# Fitting a helical minibinder to a SnoaL-like domain

How do you cover a surface rich in leucines while accommodating the arginines, lysines and glutamines among them? That is the problem posed by this site on a SnoaL-like domain-containing protein from Gammaproteobacteria. All structures and binding effects here are computed predictions, not laboratory measurements.

Target: MTKTMASALWLQNFTAVYRELGTDNLEALRKIYHPEVVFCDPLHRVEGLDNLLGYFQGLYRQVISCEFTIEHVFEQQGEAAVYWTMTFRHKQLNASQPMVVEGHSRLKAKDNKVVYHRDYFDVGAMLYEQLPLLGGLIRAVKRRAVN

Starting binder, 93 residues: SDQLLLEIVNLYEEITEQFKQQGMMAELFNFIIEFSAQLKGVYNLLENGETEEFERKAKKLRKILRDALESLKAGTLTPSDHDDVIDEMDEIH

Each round changes the best design so far, and only improvements are carried forward.

## Helix 2 and its neighbours

Round 1 combines A26I and Y43R. The binder's Ala26 rests against target Leu43 and His44, while its Tyr43 lies across target Leu137, Ala140, Val141 and Arg144. The bottom line is poorer predicted binding. No reliable pose emerges, so crowding at 26 and loss of the aromatic ring are only candidate explanations.

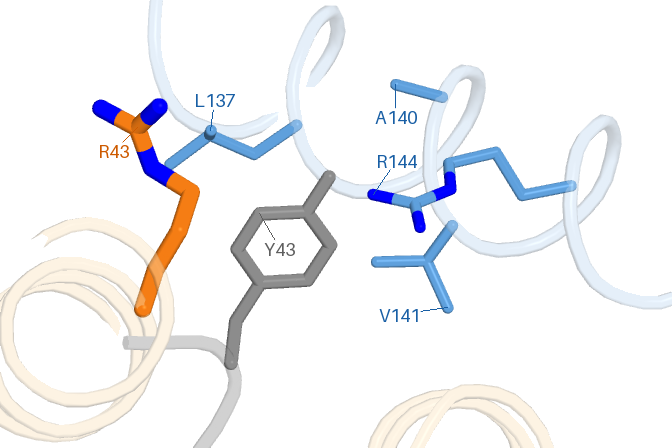
Y43R, with the old side chain gray, the new one orange, and target Leu137, Ala140, Val141 and Arg144 blue. Throughout, dashed lines are the polar contacts of just the one model drawn; the text counts only contacts that most of the models share.

Round 2, F29V, shrinks a side chain nestled among target Leu43, Val123, Met126 and Leu127. The variant is modelled as about as good a binder as the start, which stays. Valine retains Leu43 and Leu127, and new polar contacts, from binder Glu34 to target Gln92 and binder Asp90 to target Lys91, may offset the lost packing.

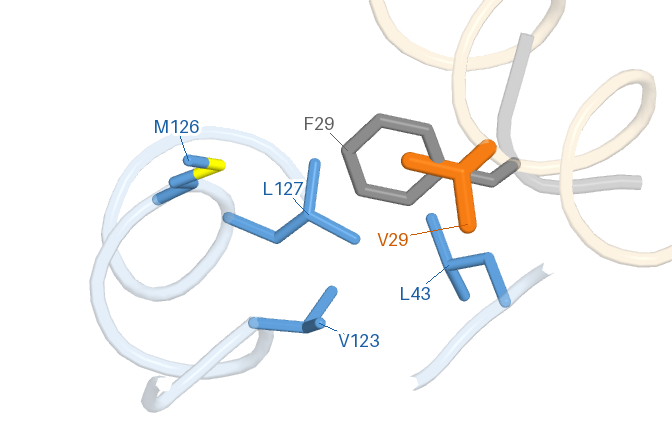
F29V beside target Leu43, Val123, Met126 and Leu127.

Round 3 makes A26G, L46V and I92L. Ala26 meets target Leu43 and His44, Leu46 grazes target Arg144, and Ile92 has no steady partner. Relative to the start, this design is expected to bind better, and all three changes stay. Gly26 forms a backbone-to-backbone hydrogen bond with target Leu43, perhaps because removing the methyl allows a closer approach, though its contribution is not isolated. Binder Asp84 and Asp90 gain salt bridges to target Arg61 and Lys91.

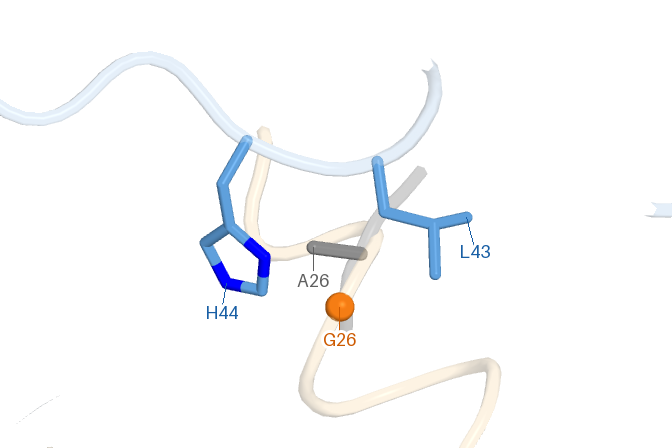
A26G beside target Leu43 and His44.

Round 4 pairs F29N, in the hydrophobic cluster around target Leu127, with S36Y, where serine touches target Leu134. The prediction comes down to weaker binding, with no dependable pose. Burying an amide could be costly, as could fitting tyrosine into a serine's space.

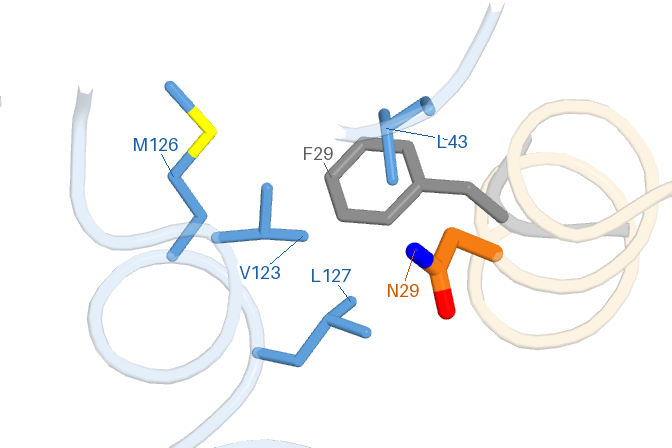
F29N with target Leu43, Val123, Met126 and Leu127.

Round 5 revisits those positions with F29R and S36D, adding D2N at a salt bridge to target Arg144. The model makes this a far worse binder and cannot place it confidently. I suspect the cost of stripping water from charges that face leucines.

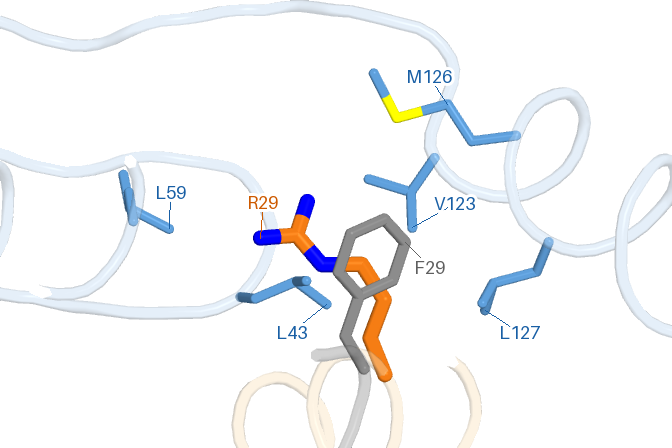
F29R amid target Leu43, Leu59, Val123, Met126 and Leu127.

## Around the target helix bearing Gly58 and Leu59

Round 6 brings S71A, S80K, D83F and H93S. Asp83 lies against target Gly58 and Arg61, Ser80 brushes that arginine, and the other two make no lasting contact. Against the best design so far, the set is predicted to bind better, and it is kept. Phe83 covers target Gly58 and Leu59 and preserves a backbone hydrogen bond to Arg61. Glycine leaves a flat patch on a helix that can suit a ring, and the other new residues lack steady contacts, so Phe83 is the likeliest contributor, though unproven.

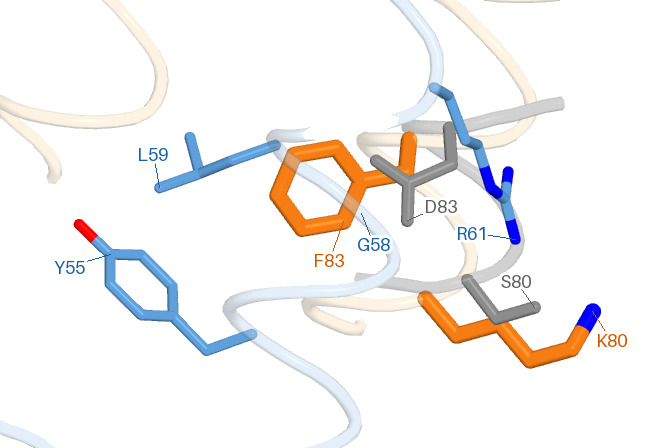
D83F and S80K with target Tyr55, Gly58, Leu59 and Arg61.

Round 7 tries two reversions, G26A and F83D. Gly26 now only skims target Leu43 and His44, while Phe83 covers the Gly58 patch. The net result is poorer computed binding. Ala26 meets target Leu43 and Asp83 pairs with target Arg61, but binder Asp84 loses its own bridge to that arginine, and contacts with target Gln62 and Gln92 are lost. A relocated salt bridge may be poor compensation for the ring, although alanine could share the blame.

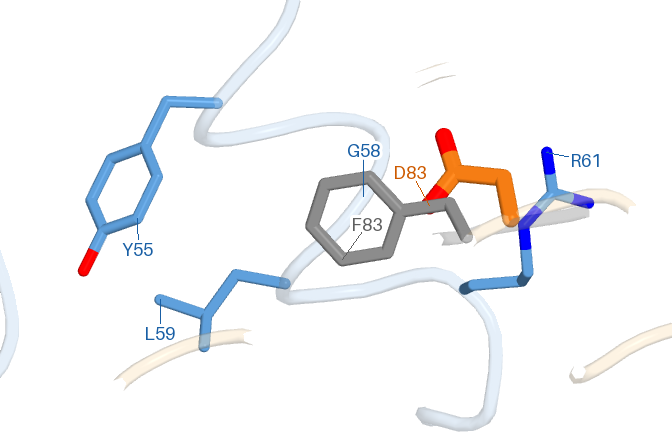
F83D with target Tyr55, Gly58, Leu59 and Arg61.

Round 8, N30L, replaces an asparagine that hardly reaches target Leu59. For this target, the variant is a better binder in the model, and it goes forward. Leu30 contacts both target Leu43 and Leu59, so a nonpolar side chain of similar size probably completes the packing between them.

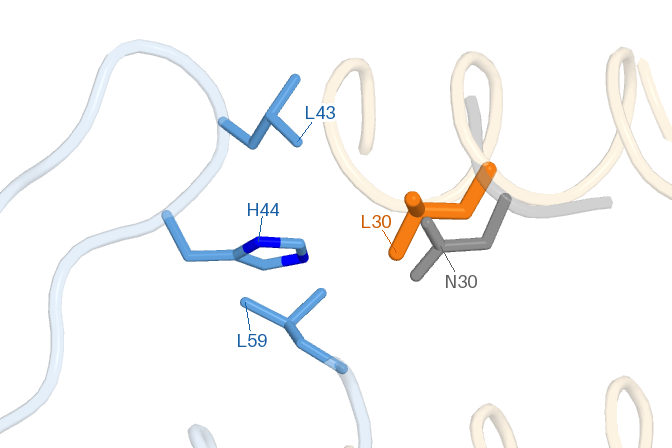
N30L beside target Leu43, His44 and Leu59.

Round 9 combines K60R, which has no steady target partner, with D90S. Asp90 touches target Gln62, bridges to Lys91 and hydrogen-bonds to Gln92. Relative to the best design so far, the pair is expected to bind better, and both are retained. Ser90 hydrogen-bonds to target Gln62, while Arg60 remains unengaged. The contacts do not readily explain the gain.

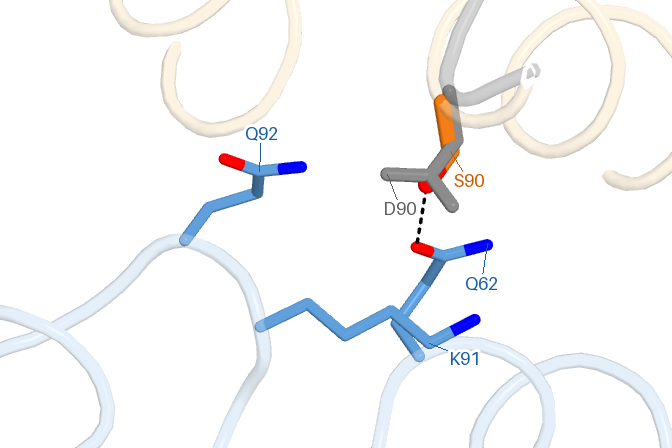
D90S near target Gln62, Lys91 and Gln92.

Round 10 makes L39A and F83M. Leu39 lightly touches target Leu134, Leu137, Ile138 and Val141, and Phe83 now spans target Tyr55, Gly58 and Leu59. The upshot is far poorer predicted binding. Met83 misses Tyr55, Ala39 grazes only Leu137, and binder Leu30, Lys40 and Ile86 each lose a contact. Packing seems to loosen in two regions at once.

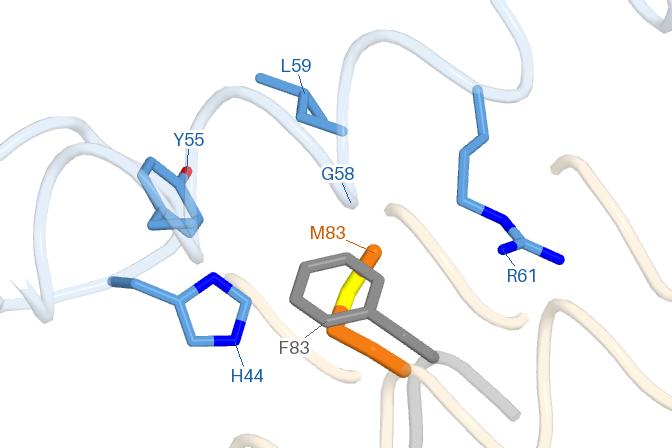
F83M with target His44, Tyr55, Gly58, Leu59 and Arg61.

## The surface around target Leu43

Round 11 introduces S1Y, L6E and L30F. Ser1 brushes target Arg144, Leu6 rests on target Ala145, and Leu30 sits between target Leu43 and Leu59. This variant is modelled as a much worse binder. Tyr1 finds no stable partner, while Glu6 and Phe30 keep their predecessors' neighbours. Contacts alone say little here, but charge at 6 or bulk at 30 could be responsible.

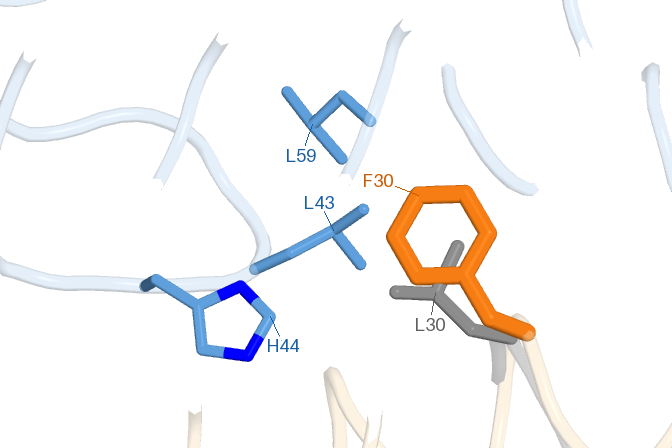
L30F beside target Leu43, His44 and Leu59.

Round 12, G26H, adds a side chain where glycine skims target Leu43 and His44. Compared with the best design so far, it is predicted to bind far worse. Yet histidine touches both, reaches target Tyr55 and hydrogen-bonds to His44. Its bulk may prevent a close approach, costing more than those contacts repay.

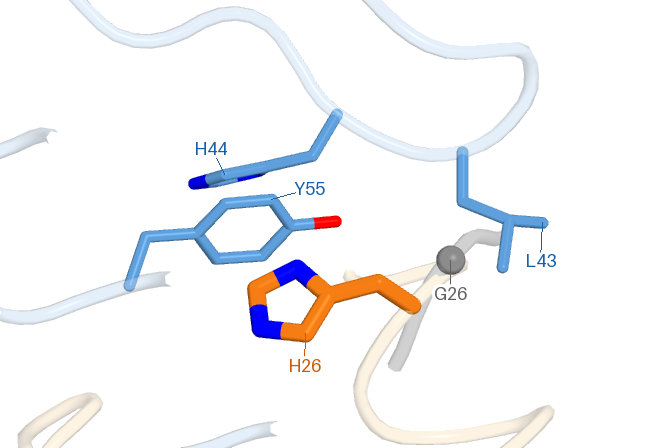
G26H beside target Leu43, His44 and Tyr55.

Round 13 couples F29K, in the hydrophobic cluster, with E47D, at a salt bridge to target Arg144. The bottom line is much weaker computed binding. Asp47 keeps the bridge and binder Ile32 picks up target Leu131, but Lys29 holds only target Leu43 and Leu127. Valine had those same partners without penalty, which suggests that the buried charge is the trouble.

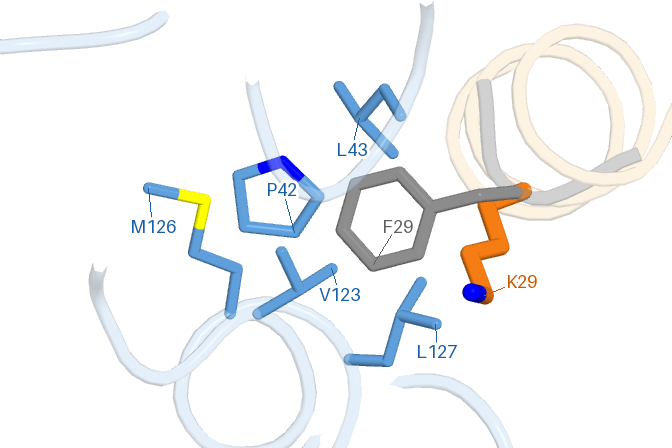
F29K amid target Pro42, Leu43, Val123, Met126 and Leu127.

## The charged rim and the Gly58 patch

Round 14 makes E13W and D84Y, replacing acids paired with target Lys142 and Arg61, respectively. The variant comes out as a far worse binder in the prediction. Trp13 reaches target Ile138, Tyr84 has no steady partner, and binder Leu30 slips off target Leu59. The added packing, including binder Val46 against target Arg144, apparently cannot replace the salt bridges.

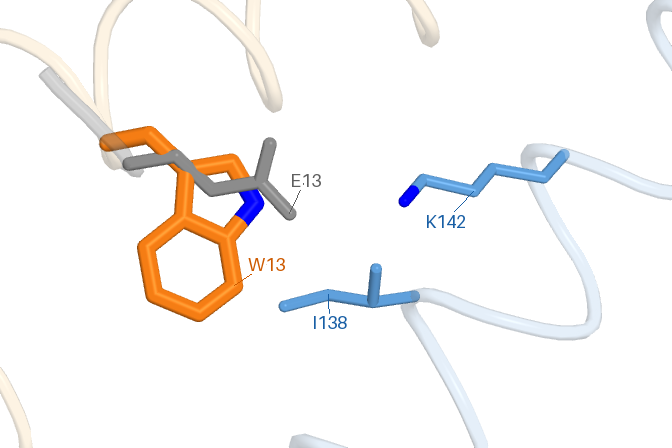
E13W near target Ile138 and Lys142.

Round 15, F83W, enlarges the ring lying on target Tyr55, Gly58 and Leu59. Relative to phenylalanine, tryptophan is expected to bind worse. It keeps all those partners, but binder Leu30 loses target Leu43, so the larger ring may disturb the neighbouring fit.

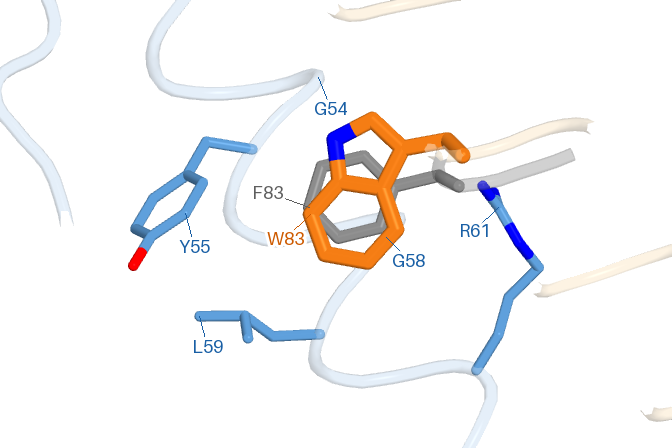
F83W with target Gly54, Tyr55, Gly58, Leu59 and Arg61.

Round 16, E47L, replaces the glutamate paired with target Arg144. On balance, predicted binding is about unchanged, and glutamate stays. Leu47 makes no steady contact. This bridge seems dispensable, perhaps because binder Asp2 also pairs with that arginine.

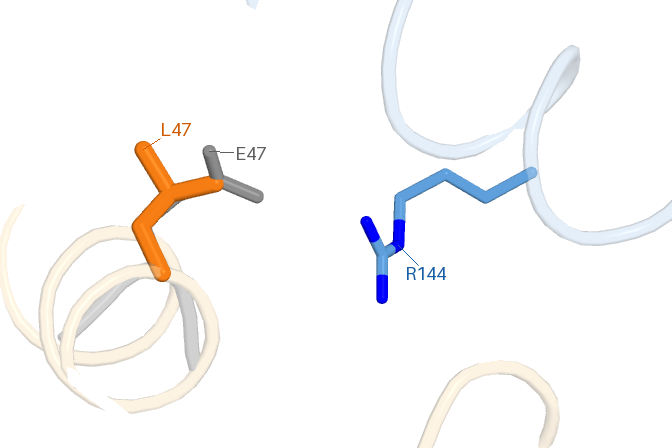
E47L near target Arg144.

Round 17, F83N, puts a small amide in place of the ring on target Tyr55, Gly58 and Leu59. The variant is modelled as a far worse binder than the best design so far. Asn83 merely grazes Gly58, and binder Leu30 and Ile86 lose target Leu43 and Gln62, respectively. The ring probably both covers this patch and steadies the packing nearby.

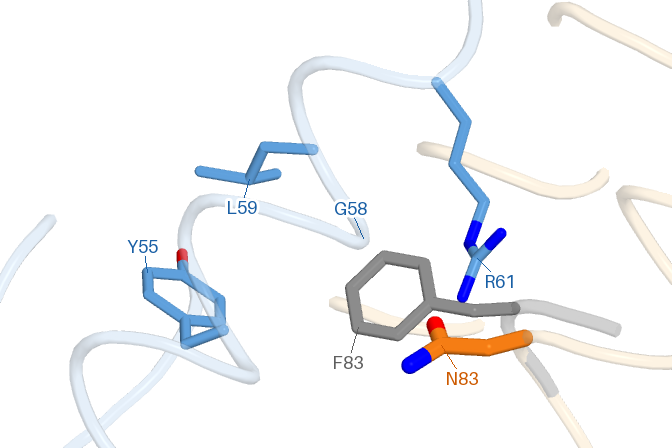
F83N with target Tyr55, Gly58, Leu59 and Arg61.

## The whole interface

The best design overall comes from round 9 and carries A26G, N30L, L46V, K60R, S71A, S80K, D83F, D90S, I92L and H93S. It is predicted to bind far better than the start, with a confidently modelled interface.

Final binder: SDQLLLEIVNLYEEITEQFKQQGMMGELFLFIIEFSAQLKGVYNLVENGETEEFERKAKRLRKILRDALEALKAGTLTPKDHFDVIDEMSELS

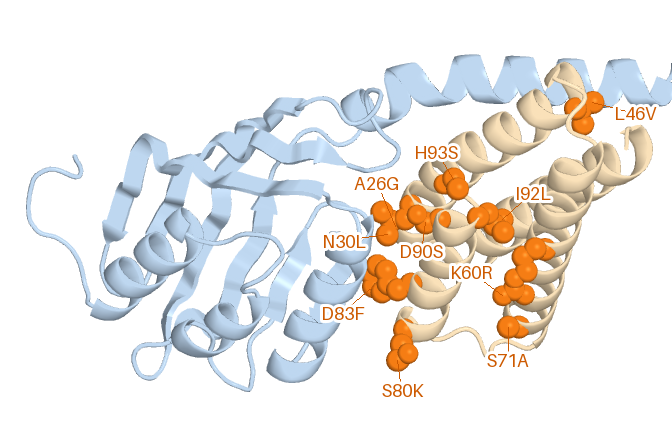
The final complex, with the target pale blue, the binder pale orange, and side chains that differ from the start as orange spheres.

The predictions favor a closely fitted nonpolar centre. On the binder, that means leucine at 30, between target Leu43 and Leu59, and phenylalanine at 83, where both tryptophan and asparagine fall short. Position 29 accepts phenylalanine or valine, and 26 does best as glycine. Binder Leu5, Val9, Tyr12, Phe35 and Tyr43 cover the target helix from Leu134 to Val141, though none is tested alone.

At the rim, the predictions favor keeping binder Glu13 and Asp84, tested only together, opposite target Lys142 and Arg61, while binder positions 47 and 90 can do without their salt bridges. They argue against bulk at 26 and against polar or charged side chains at 29 and 83, although the evidence at 29 comes from combined changes.